# Substitutions in a minibinder against lambda gpK

An arginine stands out at this helical site on the virus tail fiber assembly protein lambda gpK from Pseudomonas jessenii: it meets two glutamates of the starting 92-residue minibinder.

Target: MKAQQLIDASREVSRLRAVADYNIKPLQDAVGLDEADAEDLTALKLWKKYRVAISKVEAQPEYPMKIDWPSLSE

Starting binder: MSEDEKLVRSAKELISMMAQPVLDYADDGDAEDVKDAVGEFKIEKKAIKVVVEEIDSKELKKMLEILEELEKEDDPDKILKLAKKLKKVVKE

Folding the sequences together gives this model.
Amino acid sequence: MKAQQLIDASREVSRLRAVADYNIKPLQDAVGLDEADAEDLTALKLWKKYRVAISKVEAQPEYPMKIDWPSLSE
Amino acid sequence: MSEDEKLVRSAKELISMMAQPVLDYADDGDAEDVKDAVGEFKIEKKAIKVVVEEIDSKELKKMLEILEELEKEDDPDKILKLAKKLKKVVKE
């Protein structure tokens, strides 16, 4: 059923967004305080790219039936 | 459990998952962050609306109604009150 697949996909989106937000927040705080070093800026960019990719899974042609989930290691 | 009951349970679990950051900000008294958190759940709200359209679930309709009221409300005290209302409904 499409509704169950939408719920399942949305649960994973919500979970992955929370992981990304958890990691972004302290890095963003460091930037705001002018305390971020080069490693912080690199990590922040990586996590923001990941969060953007999560927000775009709805646009995949076979969403919600078949989803290519983003990965940080890729 | 019937397929409809599984779907409603799954949607309620999704709302519970979405609600956690909203409740955390509400406990801190941060109405602006409550509104920002609710605004991030576009994909999730769409999925819940589909379930409400397919299944007449009083509980899901109430939860969705509170989320929609939070999006529209601009009064910080009312925003925090609505967030606490959501907390009660989610915990049921």

That arginine, target R17, faces binder helix 2, while target R11 faces helix 1. Every structure and outcome here reflects a computed prediction of the interface, not a laboratory measurement. Each candidate modifies the current lead, the best design so far. Residues belong to the binder unless assigned to the target.

## L7->Y and E40->Q

With L7->Y and E40->Q, the candidate comes out behind the starting design in the prediction. Y7 still rests on target A3 and Q4. Q40 keeps the backbone hydrogen bond to target R17 and removes a like charge near target D21. These contacts do not explain the setback.

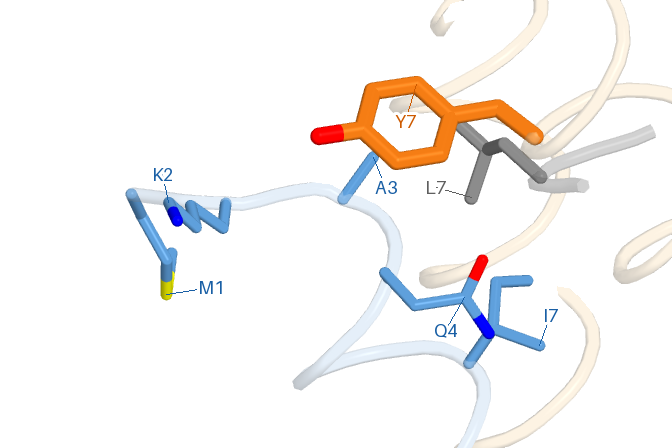
L7->Y beside target A3, Q4 and I7, with the old side chain gray, the new one orange and target residues blue. Here and below, any dashes link polar atoms that lie close in one sampled model; only those that persist from model to model count as bonds in the text.

## E44->D and I48->A

The modelled interaction gets far weaker with E44->D and I48->A. E44 had formed a salt bridge with target R17, whereas I48 only grazed target I7. The binder can no longer be placed reliably, perhaps because aspartate falls short of the arginine.

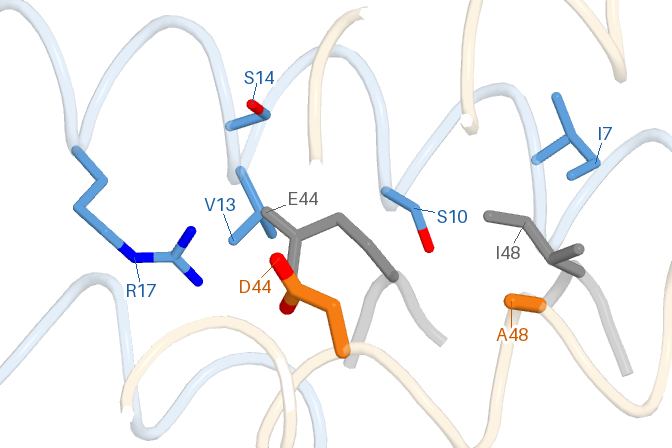
E44->D and I48->A overlaid on the earlier pose, near target I7, S14 and R17.

## L7->I and A11->I

L7->I and A11->I weaken the modelled interaction. I11 settles against target I7, but the beta-branched isoleucine at binder position 7 hardly reaches target A3 and Q4. Helix 2 also loses packing on target S10 and I7, suggesting a shifted fit.

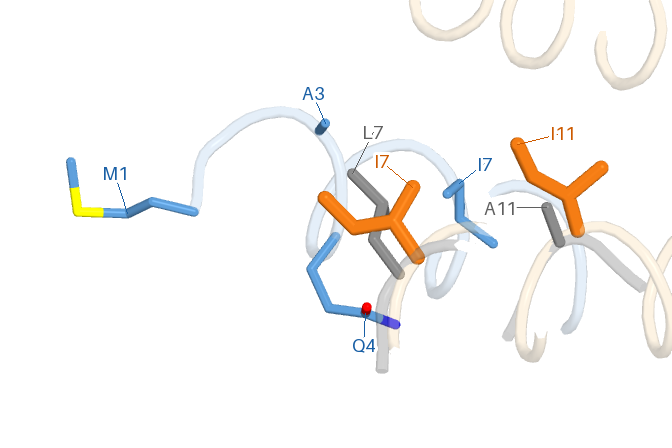
L7->I and A11->I with target A3, Q4 and I7.

## D30->L and A37->L

D30->L and A37->L come out ahead in the prediction and carry forward. On helix 2, L37 now brushes target D21, while position 30 has no stable contact before or after. So little new contact leaves the gain unexplained.

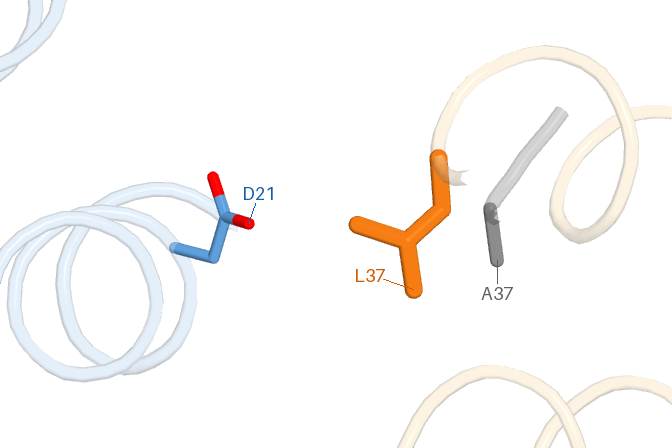
A37->L next to target D21.

## V51->I and E54->Y

Pairing V51->I with E54->Y puts the candidate far behind the current lead in the prediction. I51 stays on target I7, and Y54 lies against target M1, where E54 had skimmed target A3. The added bulk may displace helix 2, since A47 loses target I7 and V50 loses target A3.

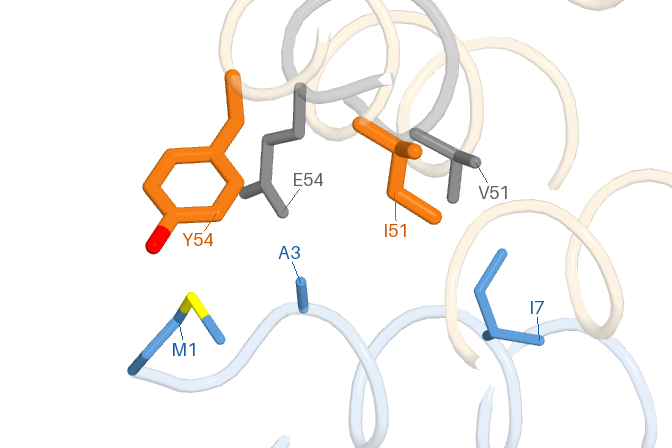
V51->I and E54->Y near target M1, A3 and I7.

## L7->I, E13->F and K46->F

Together, L7->I, E13->F and K46->F make the modelled interaction much weaker. Position 7 loses target A3, and salt bridges to target R11 and E58 give way to phenylalanine packing on target R11 and L6. New contacts, including a hydrogen bond from binder S10 to target R11, apparently cannot compensate.

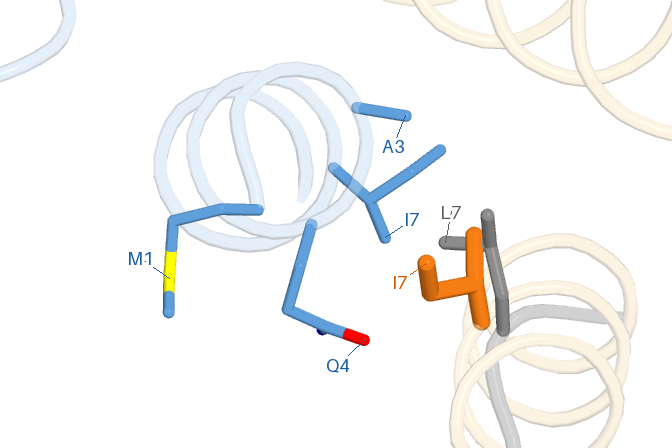
L7->I beside target A3, Q4 and I7.

## E40->D and F41->Q

The modelled interaction gets stronger with E40->D and F41->Q, and both join the current lead. D40 retains packing and a backbone hydrogen bond with target R17, though not the salt bridge E40 makes in the preceding lead. Position 41 still only skims that arginine. The shorter acid no longer sits near target D21, which may ease repulsion.

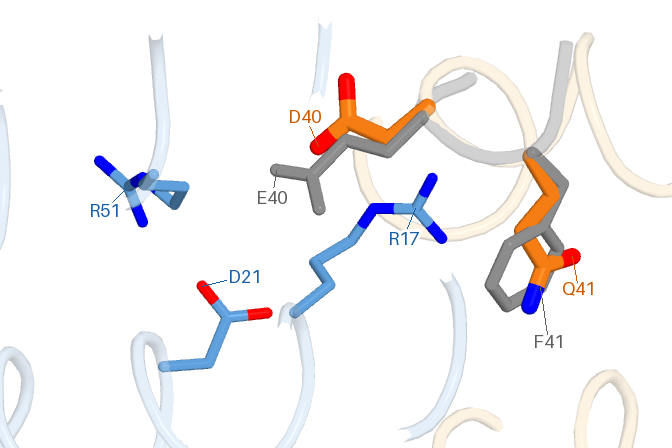
E40->D and F41->Q with target R17, D21 and R51.

## D40->S and E44->Y

D40->S and E44->Y fall far behind in the prediction, with no dependable binding position. Both acids had engaged target R17, and neither serine nor tyrosine offers it a countercharge, a plausible cause.

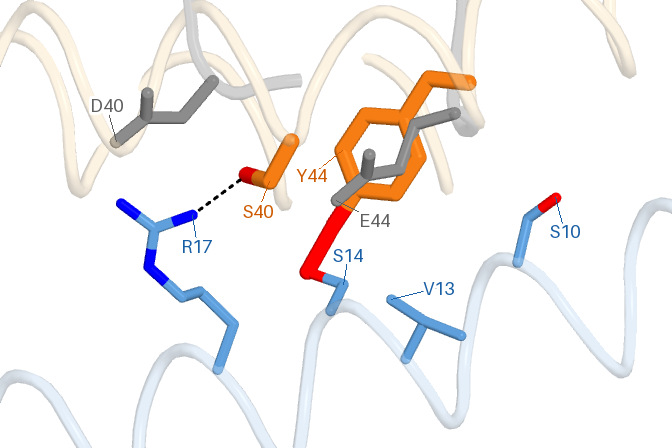
D40->S and E44->Y near target S10, V13, S14 and R17.

## E3->Q, M17->S and I43->H

A much weaker modelled interaction follows E3->Q, M17->S and I43->H. Position 3 remains off the interface, and H43 preserves contact with target S10, V13 and E58. The likelier cause is at 17: methionine had stretched across target R11, S14 and R15, while serine scarcely reaches target S14.

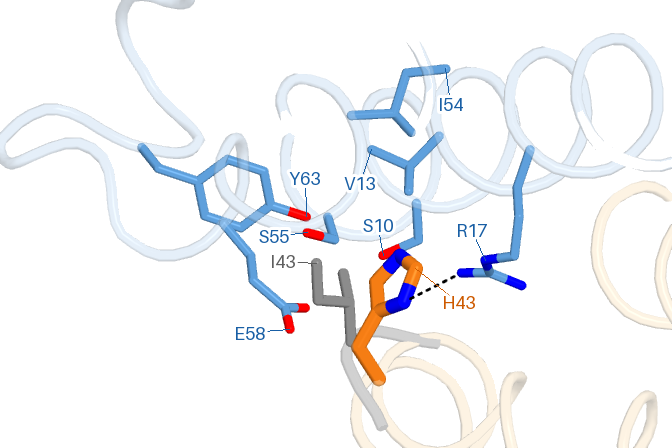
I43->H among target S10, V13 and E58.

## L14->F and Q41->K

The candidate carrying L14->F and Q41->K comes out far behind in the prediction, and its placement is uncertain. L14 had nestled against target S10 and R11, where a ring may not fit. Lysine at 41 could also repel nearby target R17.

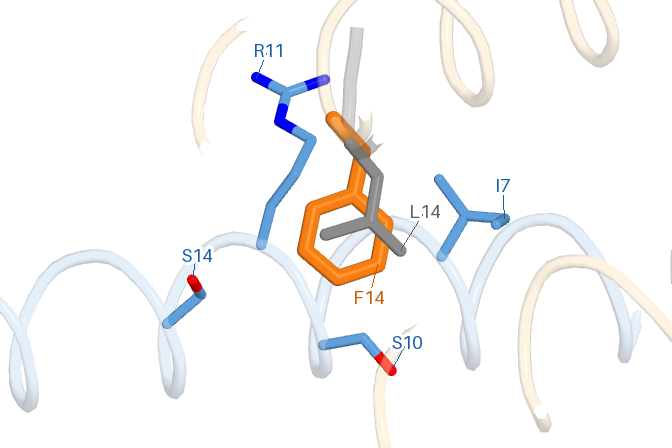
L14->F with target I7, S10, R11 and S14.

## E3->Q and L7->K

E3->Q and L7->K leave the modelled interaction weaker. Position 3 again makes no lasting contact. L7 covers target A3, Q4 and I7 in the current lead, but lysine keeps only target A3, suggesting that a charge suits this partly nonpolar patch poorly.

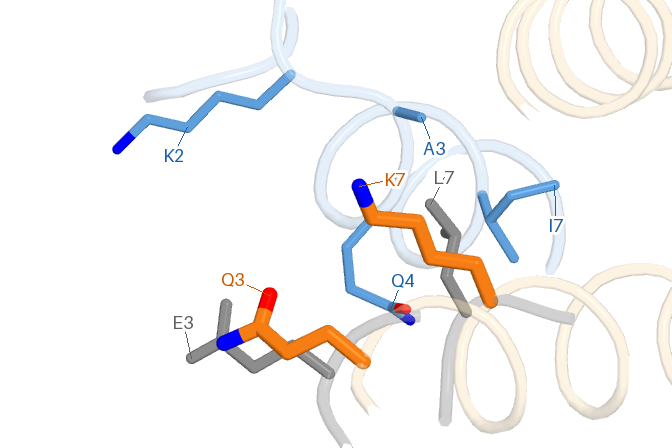
L7->K and E3->Q with target A3, Q4 and I7.

## S10->D, E13->D and I43->G

With S10->D, E13->D and I43->G, the candidate moves ahead in the prediction and becomes the current lead. D10 keeps the hydrogen bond to target Q4, despite nearby target D8, and D13 keeps the salt bridge to target R11. Glycine gives up packing on target S10, V13 and E58, and K46 loses its bridge to target E58. The contacts, mostly losses, do not account for the gain.

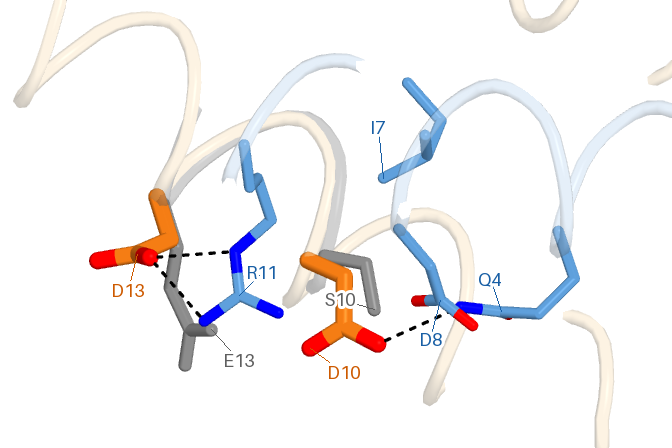
S10->D and E13->D near target Q4, D8 and R11.

## D10->E and A11->V

The modelled interaction weakens sharply with D10->E and A11->V. E10 has the same hydrogen bond to target Q4 and proximity to target D8, while V11 presses on target I7, which alanine only grazed. Crowding is possible, but the contacts show no clear cause.

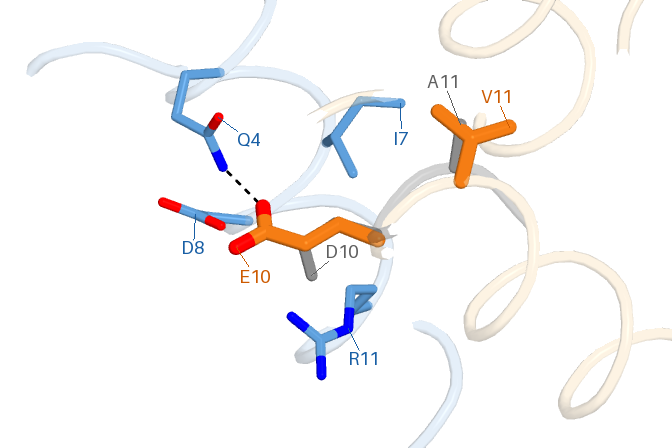
D10->E and A11->V beside target Q4, I7 and D8.

## L7->I and L30->W

L7->I and L30->W finish about level in the prediction, so the current lead stays. Position 7 retains only target Q4. L30 by now rests on target K25, and tryptophan adds target Y22 and P26, plus a hydrogen bond to target D29. Gains there may offset losses at 7.

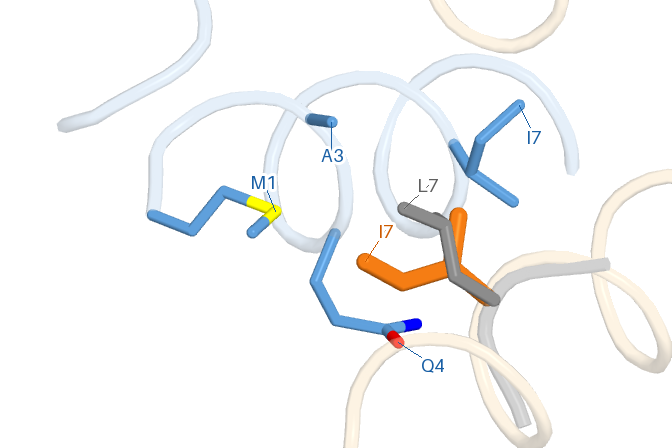
L7->I with target M1, A3, Q4 and I7.

## L7->W and M17->F

Combining L7->W with M17->F sends the candidate far behind in the prediction, without a trustworthy pose. Rigid rings may be unable to reproduce leucine's fit on target A3, Q4 and I7, or methionine's along target R11, S14 and R15.

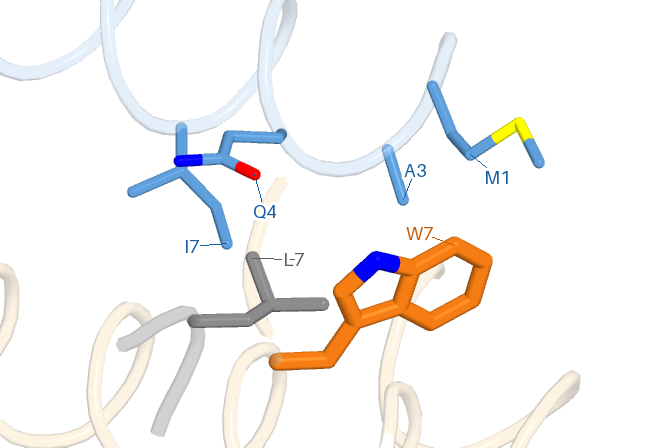
L7->W near target A3, Q4 and I7.

## L14->I and A47->V

L14->I and A47->V greatly weaken the modelled interaction, leaving the docking unresolved. L14 had lain against target S10 and R11, and A47 against target L6. Both replacements branch near the backbone, which may disturb closely packed helices.

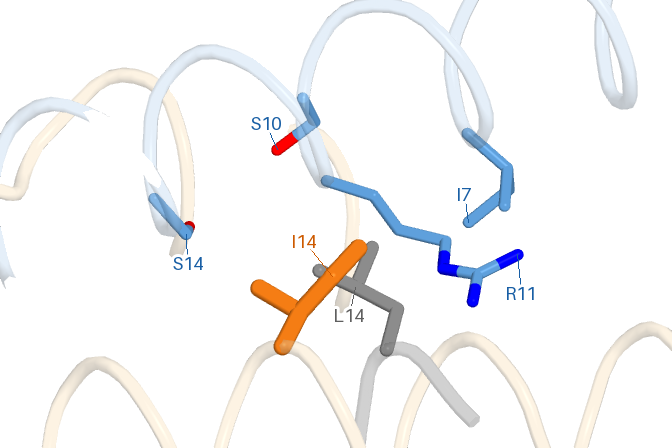
L14->I beside target S10, R11 and S14.

## E44->Q and A47->I

The prediction places E44->Q with A47->I far behind. Neutral Q44 loses the salt bridge to target R17, and D40 also lets go of that arginine. I47 adds target I7 to its contact with target L6, and D28 pairs with target K25, but these gains seem insufficient.

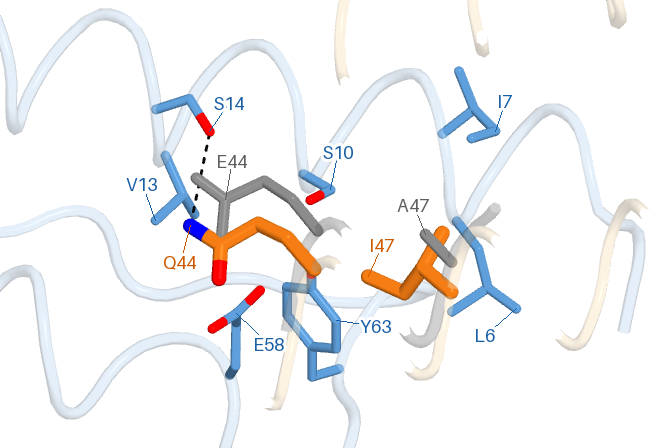
E44->Q and A47->I with target L6, I7, S14 and E58.

## The combined substitutions

The best design carries S10->D, E13->D, D30->L, A37->L, E40->D, F41->Q and I43->G. It comes out far ahead of the start in the prediction, with a confidently modelled interface.

Final binder: MSEDEKLVRDAKDLISMMAQPVLDYADDGLAEDVKDLVGDQKGEKKAIKVVVEEIDSKELKKMLEILEELEKEDDPDKILKLAKKLKKVVKE

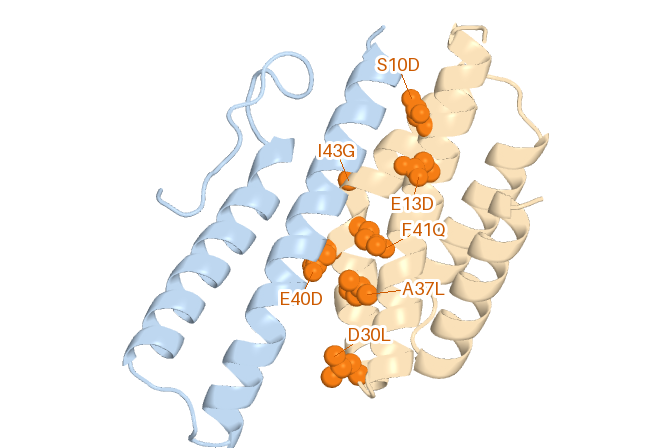
The final complex, with the target pale blue, the binder pale orange and side chains that differ from the start as orange spheres.

## What this target wants

The predictions favor acids facing the target's arginines: D40 and E44 at target R17, and D13 at target R11. They also favor nonaromatic packing from L7, L14 and M17 along helix 1, with D10 hydrogen bonding to target Q4. On helix 2, small A47, V50 and V51 cover target A3, L6 and I7, while L30 reaches target K25. A side chain at 43 and a salt bridge to target E58 appear dispensable.

Because substitutions always come in groups here, single-position preferences remain inferences. With that caveat, the predictions argue against replacing E44, L14 or M17, enlarging A11 or A47, and putting an aromatic or charged side chain at position 7.